The target is the RNase H type-1 domain of ribonuclease H from Schizosaccharomyces pombe.

Target sequence: CSDRQVVYADGSSLRNGKKGAVAGCGVFFGNDDPRNISVPLAGEEQTNNRAELQAIILALENTSGDLTIRSDSNYSIKSLTTWLPKWKKNDFKTSNSQPVKNLDLINRASDLMSDRNVSLEYVKGHSTDYGNQQADMLARRGAS

Starting minibinder sequence: MELTDEDIEVLARMLEDESPEAARRFRELAERVRRSGEGVTDADVAAIRRILRRAGYSDAEVARILAALDEGLLYQLADPGQREARRRFLRSLR

Predicted structure:
């Protein structure tokens, strides 16, 4: 529909891949929108990929109906669209017979999408896109 | 196969322990791709293959690396905490 809601989701990680990594999640609904989200990534595993997935989950949990989520995470979008069907057919194992990582978050997001018309759209990270910039700022605040 | 700057960063993480020079070149390439706004071009794909060849991988091994990237395996292996698994994957190619 032409009145489809659009939200921006972003994850951010300080010291990603290093000791002391902390991550945050941001969801941007609009300027001064009380629904805007800035939270730390919960749990022990503090990676950028988990933060990106969790931000998408937060967007899904805090909306209803048809939705477009814009994300700069190719990993998250492919995990939920292109790769998930292949993983399901392979008992959630990679071609290297290892368990797919982050399945807890991937499955949660997939379940939230299953009864909704949800589009995941790529937005180029570090671009001039205002919504992505705002979601990034919210994610960074969440990691602080 | 449509590659992104994020795919190039994954390649950098995959190689950072075993081939630090290749990882550095991938990070430089990823930054150039981001600055250009053009996405990954055919010339960039050739550069990716050339970086891997210089790191000692044959054409067949390069093809296996790129296939693993496209199917999501390298994203899994590049995740923090997977350093030994990355090393095992790379050694299994040679």
């Amino acid at each position: 529909c032409s009145d489809r809601q659009v939200v921006y989701a972003d994850g951010s990680s300080l010291r990603n891949g290093k000791k002391g990594a902390v991550a945050g999640c941001g969801v941007f609904f609009g300027n001064d929108d009380p629904r805007n989200i800035s939270v730390p990534l919960a749990g022990e595993e503090q990676t950028n990929n988990r933060a990106e997935l969790q931000a998408i989950i937060l967007a899904l949990e805090n909306t209803s109906g048809d939705l477009t989520i814009r994300s700069d995470s190719n990993y998250s979008i492919k995990s939920l669209t292109t790769w998930l069907p292949k993983w399901k057919k392979n008992d959630f194992k990679t071609s290297n017979s290892q368990p797919v990582k982050n399945l807890d978050l991937i499955n949660r997001a997939s379940d939230l999408m299953s009864d909704r018309n949800v589009s995941l759209e790529y937005v180029k990270g570090h671009s001039t896109d205002y919504g992505n910039q705002q979601a990034d700022m919210l994610a960074r605040r969440g990691a602080s | 196969m449509e590659l992104t700057d994020e795919d190039i960063e994954v390649l950098a993480r995959m190689l950072e322990d075993e081939s630090p020079e290749a990882a550095r070149r991938f990070r430089e390439l990823a930054e150039r791709v981001r600055r250009s706004g053009e996405g990954v071009t055919d010339a960039d794909v050739a550069a990716i293959r050339r970086i891997l060849r210089r790191a000692g991988y044959s054409d067949a091994e390069v093809a296996r690396i790129l296939a693993a990237l496209d199917e999501g395996l390298l994203y899994q292996l590049a995740d923090p905490g997977q350093r030994e698994a990355r090393r095992r994957f790379l050694r299994s190619l040679r």

All structures and effects described here are computed predictions, and none has been checked by experiment.

The first mutant, E6Y/L69I, has a strongly negative predicted effect. In the starting design, which is the parent sequence, binder E6 in helix 1 lies against target N74 and hydrogen-bonds to the target backbone at N74 and Y75, while binder L69 only grazes target W83. The mutant cannot be placed reliably on the target. A bulky ring may be a poor match for these backbone groups, although the two replacements are not tested separately.

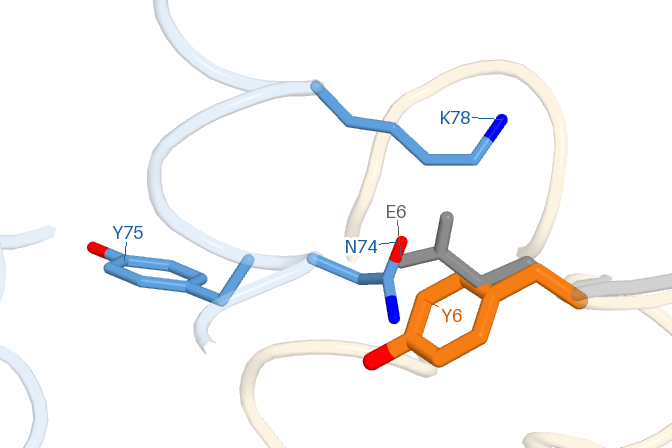
E6Y near target N74, Y75 and K78, with the old binder laid onto the new pose, the old side chain gray, the new one orange and target residues blue. Dashes in these pictures mark polar contacts in a single prediction; some don't hold up in repeat predictions, and the text doesn't count them.

For E6T/E71R/Q82W, the predicted effect is negative and large. The parent uses E6 at the target backbone, E71 to hydrogen-bond with target S95, and Q82 to rest against target K101. Threonine shortens the first side chain, arginine reverses the charge of the second, and tryptophan enlarges the third. No dependable binding mode emerges, so the loss cannot be traced to a particular contact.

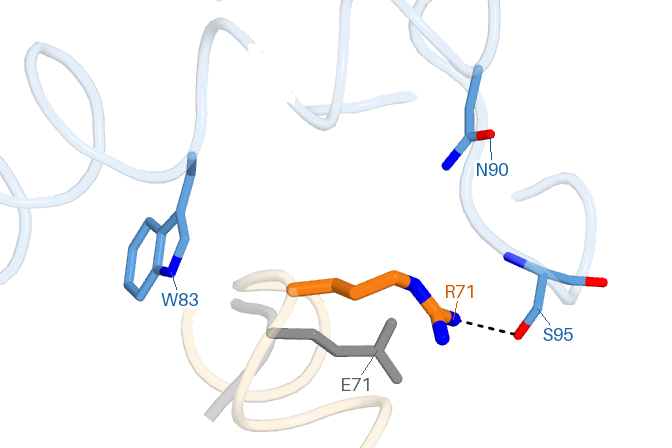
E71R with target W83, N90 and S95.

G72L/Y75W/D79H gives a strongly negative predicted effect. In helix 5 of the parent, binder Y75 sits against the rings of target Y75 and W83, and binder D79 forms a salt bridge with target K101. The mutant's placement is uncertain. Added bulk near target W83, a less flexible loop at binder position 72 and the loss of the acidic group are all possible causes.

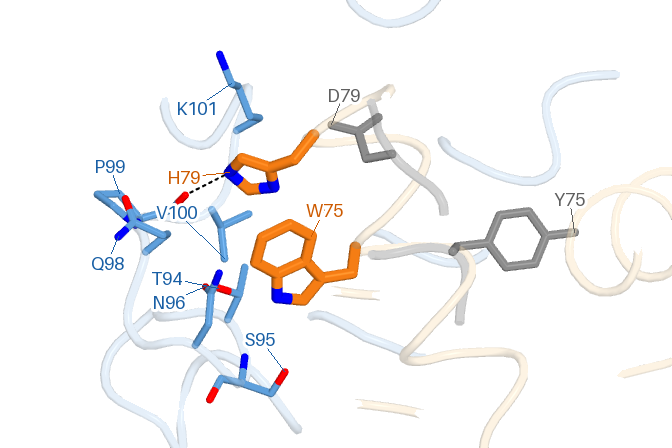
D79H and Y75W near target T94, S95, N96 and Q98 to K101, with the old binder superimposed on the new pose.

The predicted effect of T4S/R34G/L69I is essentially neutral. Binder S4 gains a hydrogen bond to target N74. G34 loses the backbone hydrogen bond that R34 makes to target K124, but binder D5 picks up a salt bridge with that lysine, so gains and losses may cancel. Binder I69 stays as marginal as the leucine, which suggests that E6Y is the main liability in the first mutant. The parent sequence is retained.

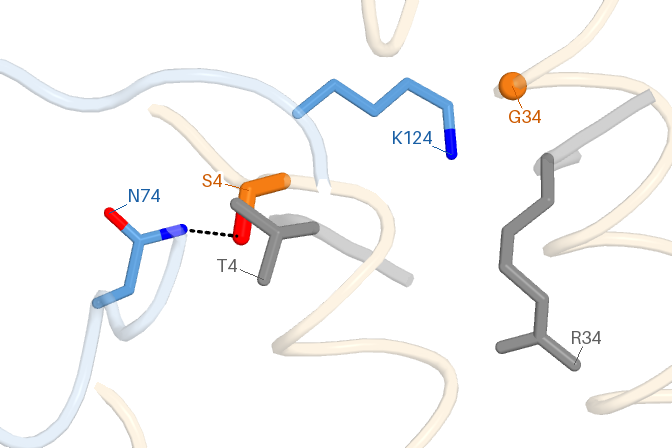
R34G and T4S beside target N74 and K124.

With E6L/Y75W, the predicted effect is negative. Leucine has no side-chain group that can reproduce the hydrogen bonds from binder E6 to the target backbone, and tryptophan needs more room than tyrosine beside target Y75 and W83. Either could matter, but the modelled complex is too uncertain to define new contacts.

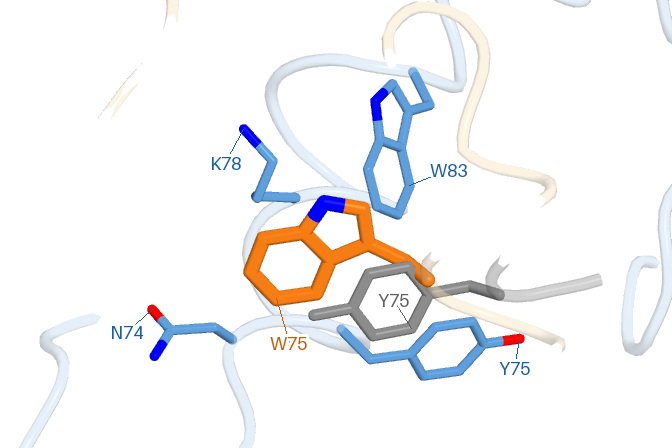
Binder Y75W with target N74, Y75, K78 and W83.

G37E/E71D produces no appreciable predicted change. Binder position 37 stays at the fringe of target K124. In helix 4, D71 keeps a hydrogen bond to target S95, adds one to that residue's backbone and bonds through its own backbone to target W87. These gains may be offset elsewhere, as binder E6 loses its bond to target Y75 and binder R34 its bond to target K124. Neither replacement is kept from this mutant.

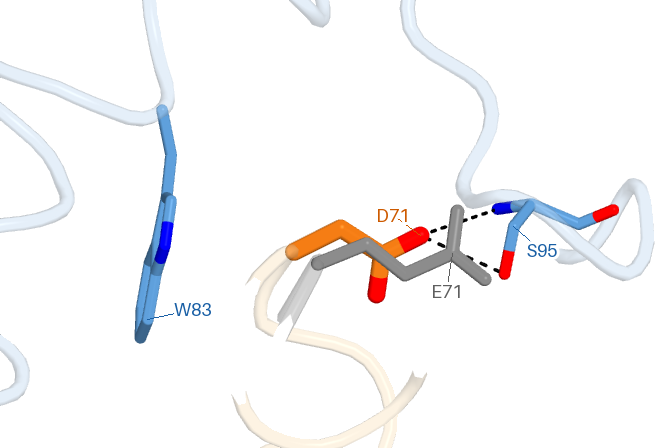
E71D next to target W83 and S95.

A large negative effect is predicted for Y75M/Q82W. Methionine removes the binder ring that lies against target Y75 and W83, and tryptophan replaces the loop glutamine beside target K101. Lost aromatic packing is a plausible explanation, but the mutant has no well-defined position on the target and Q82W may also contribute.

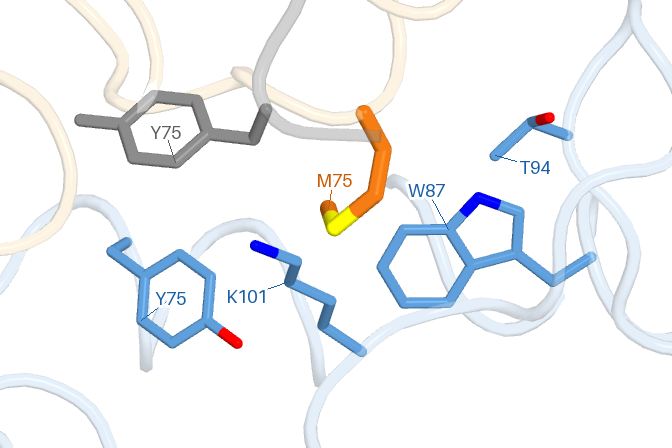
Binder Y75M near target Y75, W87, T94 and K101, with the old binder overlaid on the new pose.

For V10T/E71D/L73E, the predicted effect is probably negative. Binder position 10 has no lasting target contact in either form, and D71 again bonds to target S95. E73 keeps the leucine's contacts with target T94 and N96 and adds hydrogen bonds to both. Elsewhere, however, binder E6, R34 and Q76 lose their bonds to target Y75, K124 and K101, respectively, which may outweigh the local gain.

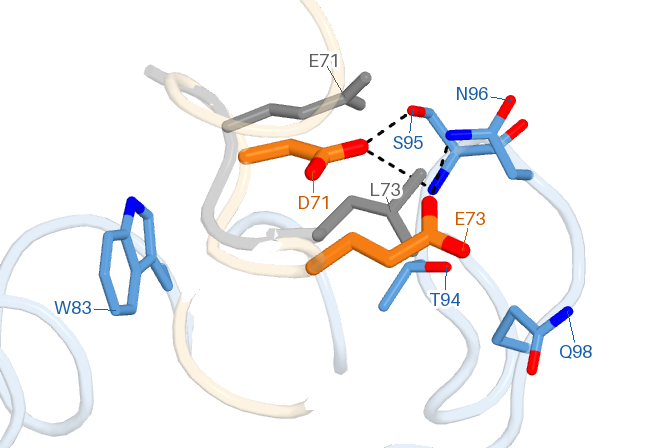
L73E and E71D with target W83, T94, S95, N96 and Q98.

E6Q/Q82M has a slightly positive predicted effect and becomes the parent sequence. Binder Q6 still lies against target N74, but now bonds to the target backbone at D72 and N74 instead of N74 and Y75. Glutamine has the reach of glutamate and can donate as well as accept hydrogen bonds, which may suit this site. Binder M82 retains only a faint contact with target K101, while binder D5 gains a bond to target Y122 and Q76 one to the backbone of target P99.

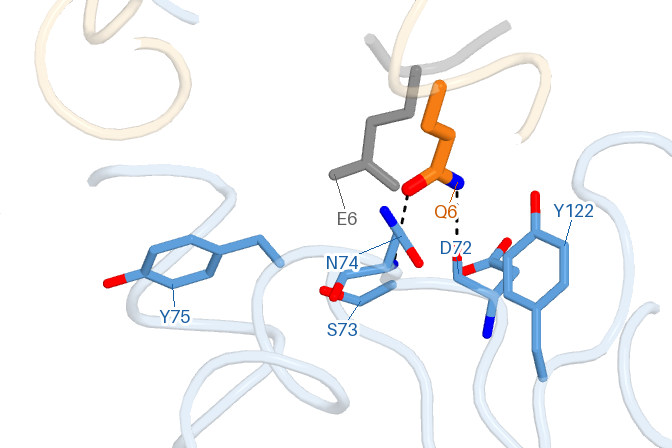
E6Q among target D72, S73, N74, Y75 and Y122.

The predicted effect of T4V/E71D/P80Q is strongly positive, and all three replacements are carried forward. Binder V4 rests against target N74 as well as Y122, which the threonine already contacts. D71 extends the glutamate's contact with target S95 to the S95 backbone and to T94, and its own backbone bonds to target W87. Binder Q80 gives up the proline's contact with target G17. Since E71D brings no benefit in the earlier combinations, any contribution from it appears to depend on context.

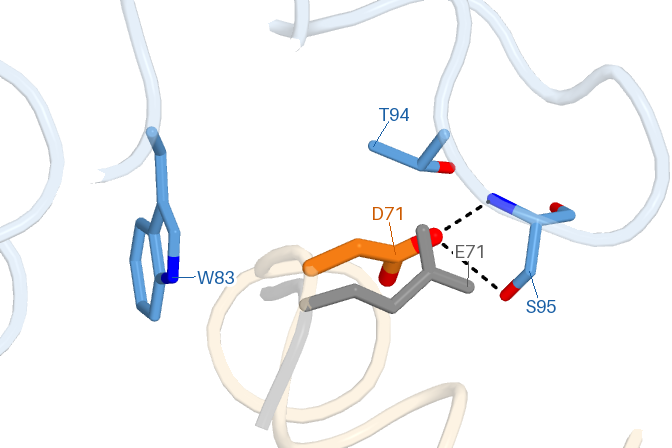
E71D beside target W83, T94 and S95.

V4T/D71E, which reverses two of those replacements, has a strongly negative predicted effect. Binder T4 still contacts target N74 and Y122, but E71 keeps only a hydrogen bond to target S95, and binder D5 and R34 lose their contacts with target G125. Because Q80 remains, the preceding gain probably rests on V4, D71 or both. The shorter aspartate may let helix 4 sit closer to the target in this background.

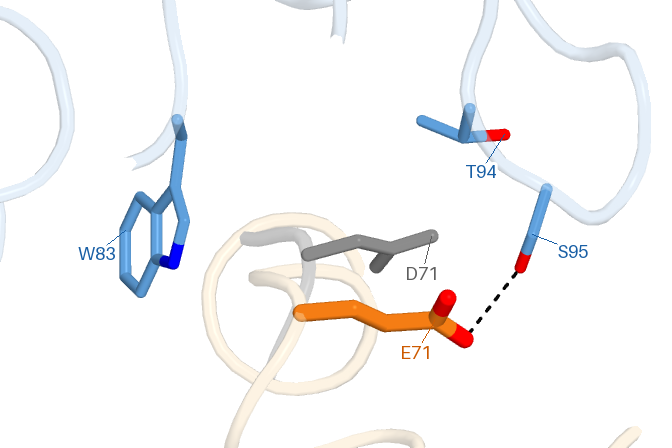
D71E beside target W83, T94 and S95.

Q76W/M82Y is predicted to have a negative effect. Binder Q76 in helix 5 hydrogen-bonds to the target backbone at P99 and K101, whereas tryptophan lies against target Q98 and K101 without those bonds. Binder Y82 gains a hydrogen bond to target E45, but this apparently does not compensate.

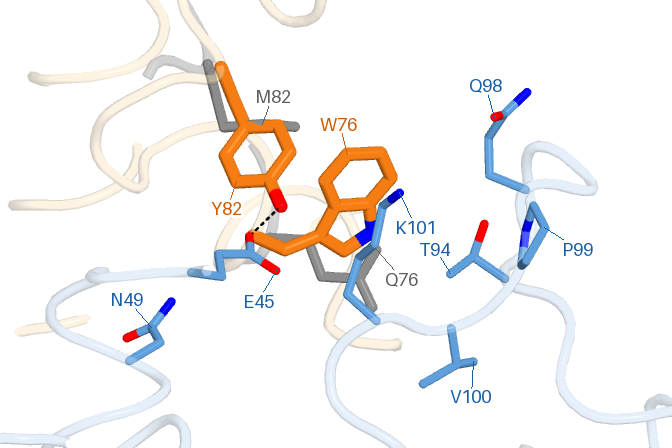
Q76W and M82Y with target E45, N49, T94 and Q98 to K101.

For Y75W/Q76Y, the predicted effect is strongly negative. In the parent, binder Y75 combines aromatic packing with a hydrogen bond to target N74 and a backbone bond to target N49. W75 keeps the packing and reaches target K78 but loses these bonds, and Y76 touches target K101 without bonding to the backbone. The binder shifts, and its V4 leaves target N74 and Y122. The larger rings seem incompatible with the original seating of helix 5.

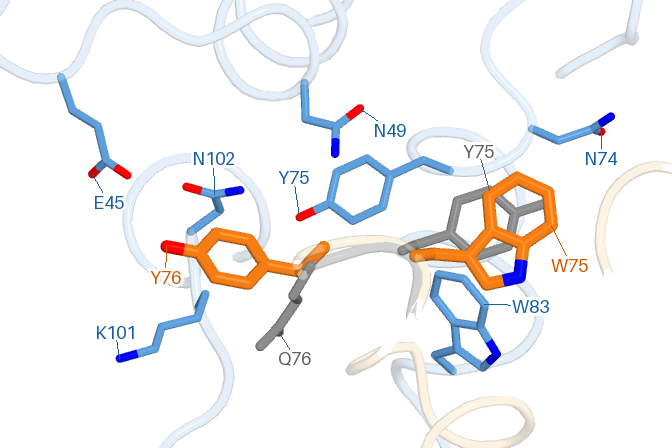
Binder Y75W and Y76 from Q76Y, with target N49, N74, Y75, W83 and K101.

R34Y/D79Y has a negative predicted effect. Binder R34 in helix 2 runs along target K124, G125 and H126 and hydrogen-bonds to the histidine; tyrosine keeps only the K124 contacts. Binder Y79 retains a bond to target N49 and reaches N16, but lacks the aspartate's bond to target T47. R34G is tolerated in an earlier background, so the arginine cannot be assumed to explain the loss alone.

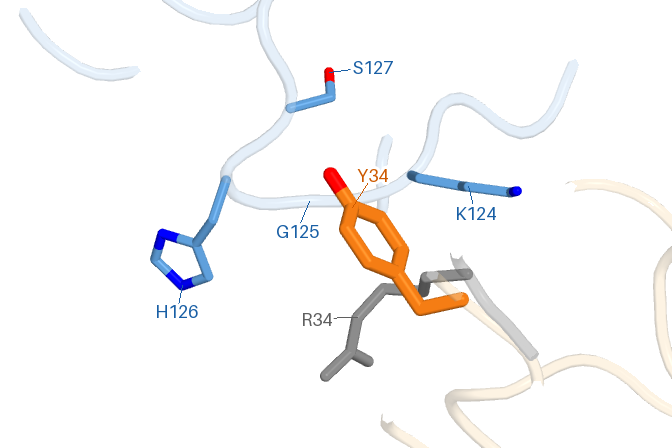
R34Y alongside target K124, G125, H126 and S127.

With L15F/R83P, the predicted effect is positive, and this mutant becomes the parent sequence. Neither binder position, in helix 1 and helix 6 respectively, has a persistent target contact before or after, so direct contacts do not explain the result. Binder L73 gains contact with target S95, and binder G81 forms a backbone-to-backbone hydrogen bond with target G17. The replacements may act indirectly, by adjusting internal packing or restricting the backbone just after the G81 loop.

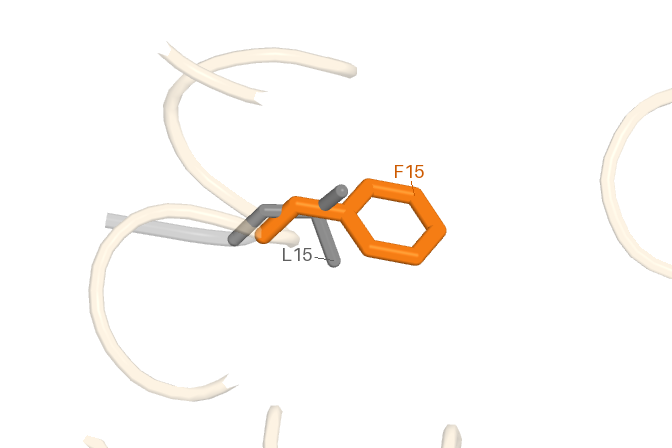
L15F, with no target residue close enough to be drawn.

A strongly negative effect is predicted for Q6I/D70V/D79L. In the parent, Q6 bonds to the target backbone at D72 and N74, D70 forms a salt bridge with target K86, and D79 bonds to target T47 and N49. Aliphatic side chains can supply none of these interactions. The mutant finds no reliable placement, and the share of each replacement is unresolved.

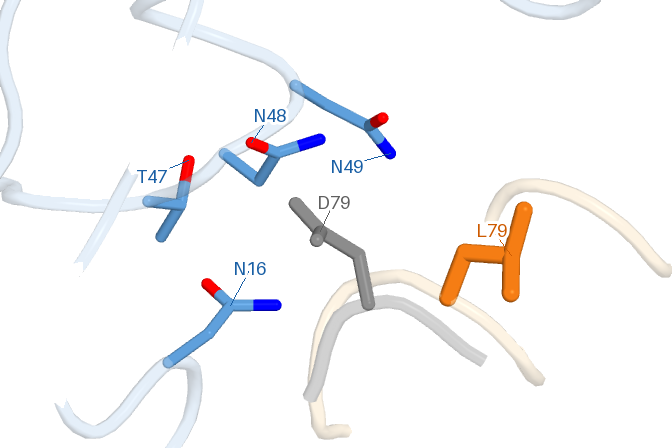
D79L near target N16, T47, N48 and N49.

Q6E/L73E/Q76E has a large negative predicted effect. Each glutamate finds hydrogen-bond partners: E6 with target N74, E73 with target T94 and N96, and E76 with target Y75 and N102. However, the glutamines' bonds to the target backbone disappear, and binder V4 loses contact with target N74 and Y122. A carboxylate cannot donate to a backbone carbonyl, which may explain part of the loss, although E6 is only slightly less favorable in the earlier E6Q/Q82M comparison.

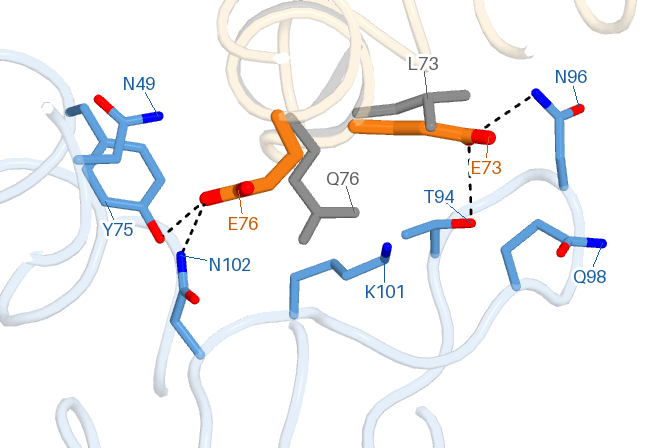
Q76E and L73E with target Y75, T94, N96, Q98, K101 and N102.

The predicted effect of D79S/Q80L is close to neutral, and the parent sequence stands. Binder S79 only brushes target N49 and lacks the aspartate's bonds to T47 and N49, while position 80 goes from marginal contact to none that persists. Binder E2 gains a backbone bond to target K78, and Q6 a contact with target Y122. The D79 bonds thus appear dispensable here, perhaps because other contacts compensate.

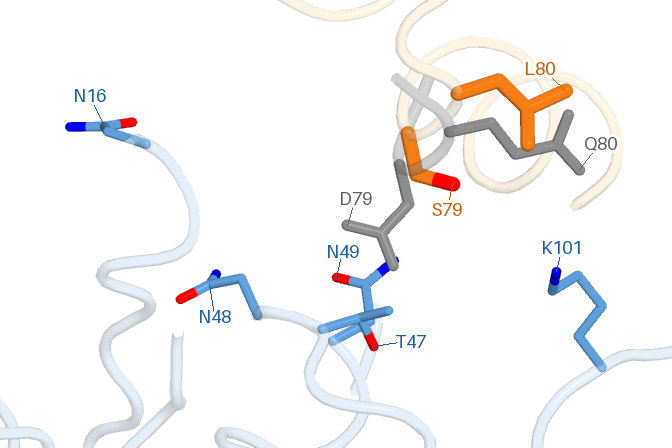
D79S and Q80L near target N16, T47, N48, N49 and K101.

For Q6I/R64N, the predicted effect is strongly negative. Binder I6 makes no stable target contact, so the glutamine's bonds to the target backbone are lost. The binder moves, separating V4 and D5 from target Y122. Binder R64 only skims target N96, and N64 has no regular partner, making Q6I the likelier cause, though it is not isolated.

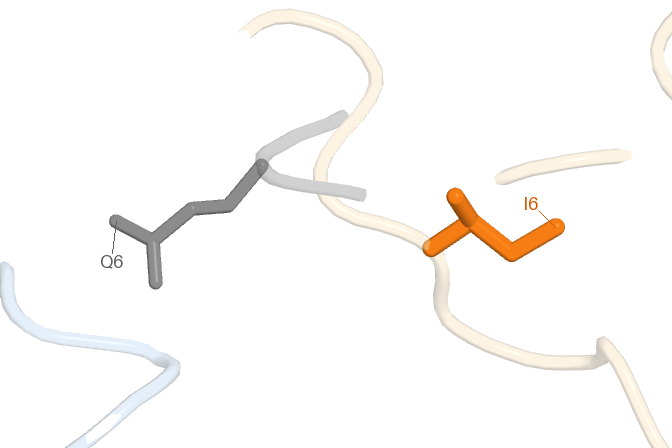
Q6I with the old binder laid onto the new pose and no target residue near enough to be drawn.

The best design overall is T4V/E6Q/L15F/E71D/P80Q/Q82M/R83P. Its predicted effect relative to the start is strongly positive, and its interface is modelled with confidence.

Final sequence: MELVDQDIEVLARMFEDESPEAARRFRELAERVRRSGEGVTDADVAAIRRILRRAGYSDAEVARILAALDDGLLYQLADQGMPEARRRFLRSLR

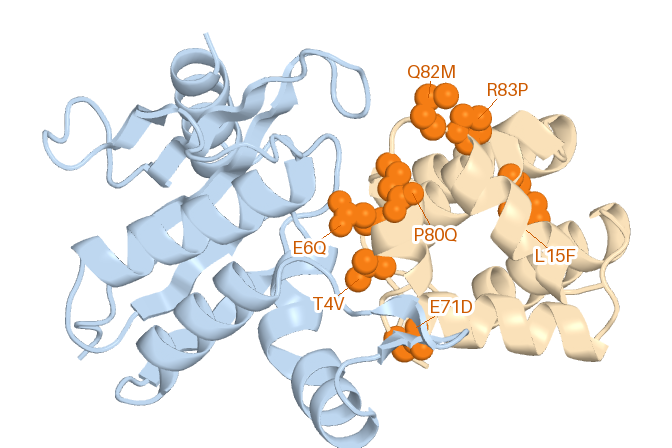
The final complex, with the target pale blue, the binder pale orange and side chains that differ from the start as orange spheres.

The predictions favor a binder that hydrogen-bonds to exposed target backbone, with glutamine at position 6 for target D72 and N74 and at position 76 for target P99 and K101. They favor tyrosine at binder position 75, against target N74, Y75 and W83, and the combination of a small hydrophobic V4 at target N74 and Y122 with a short acidic D71 at target T94 and S95. Supporting contacts come from binder D5 and R34 around target Y122 and K124 to H126, from D70 at target K86, and from L73 at target S95 and Q98. Binder F15 and P83 are favored as a pair without steady contact of their own, and position 79 accepts aspartate or, alongside L80, serine.

The evidence on what to avoid comes from combined replacements. The predictions disfavor every mutant with a hydrophobic, aromatic or shortened side chain at binder position 6, tryptophan or methionine at 75, an aromatic or acidic residue at 76, or glutamate at 73. On this target, extra bulk or new polar contacts are generally not predicted to make up for losing the glutamines' bonds to the backbone.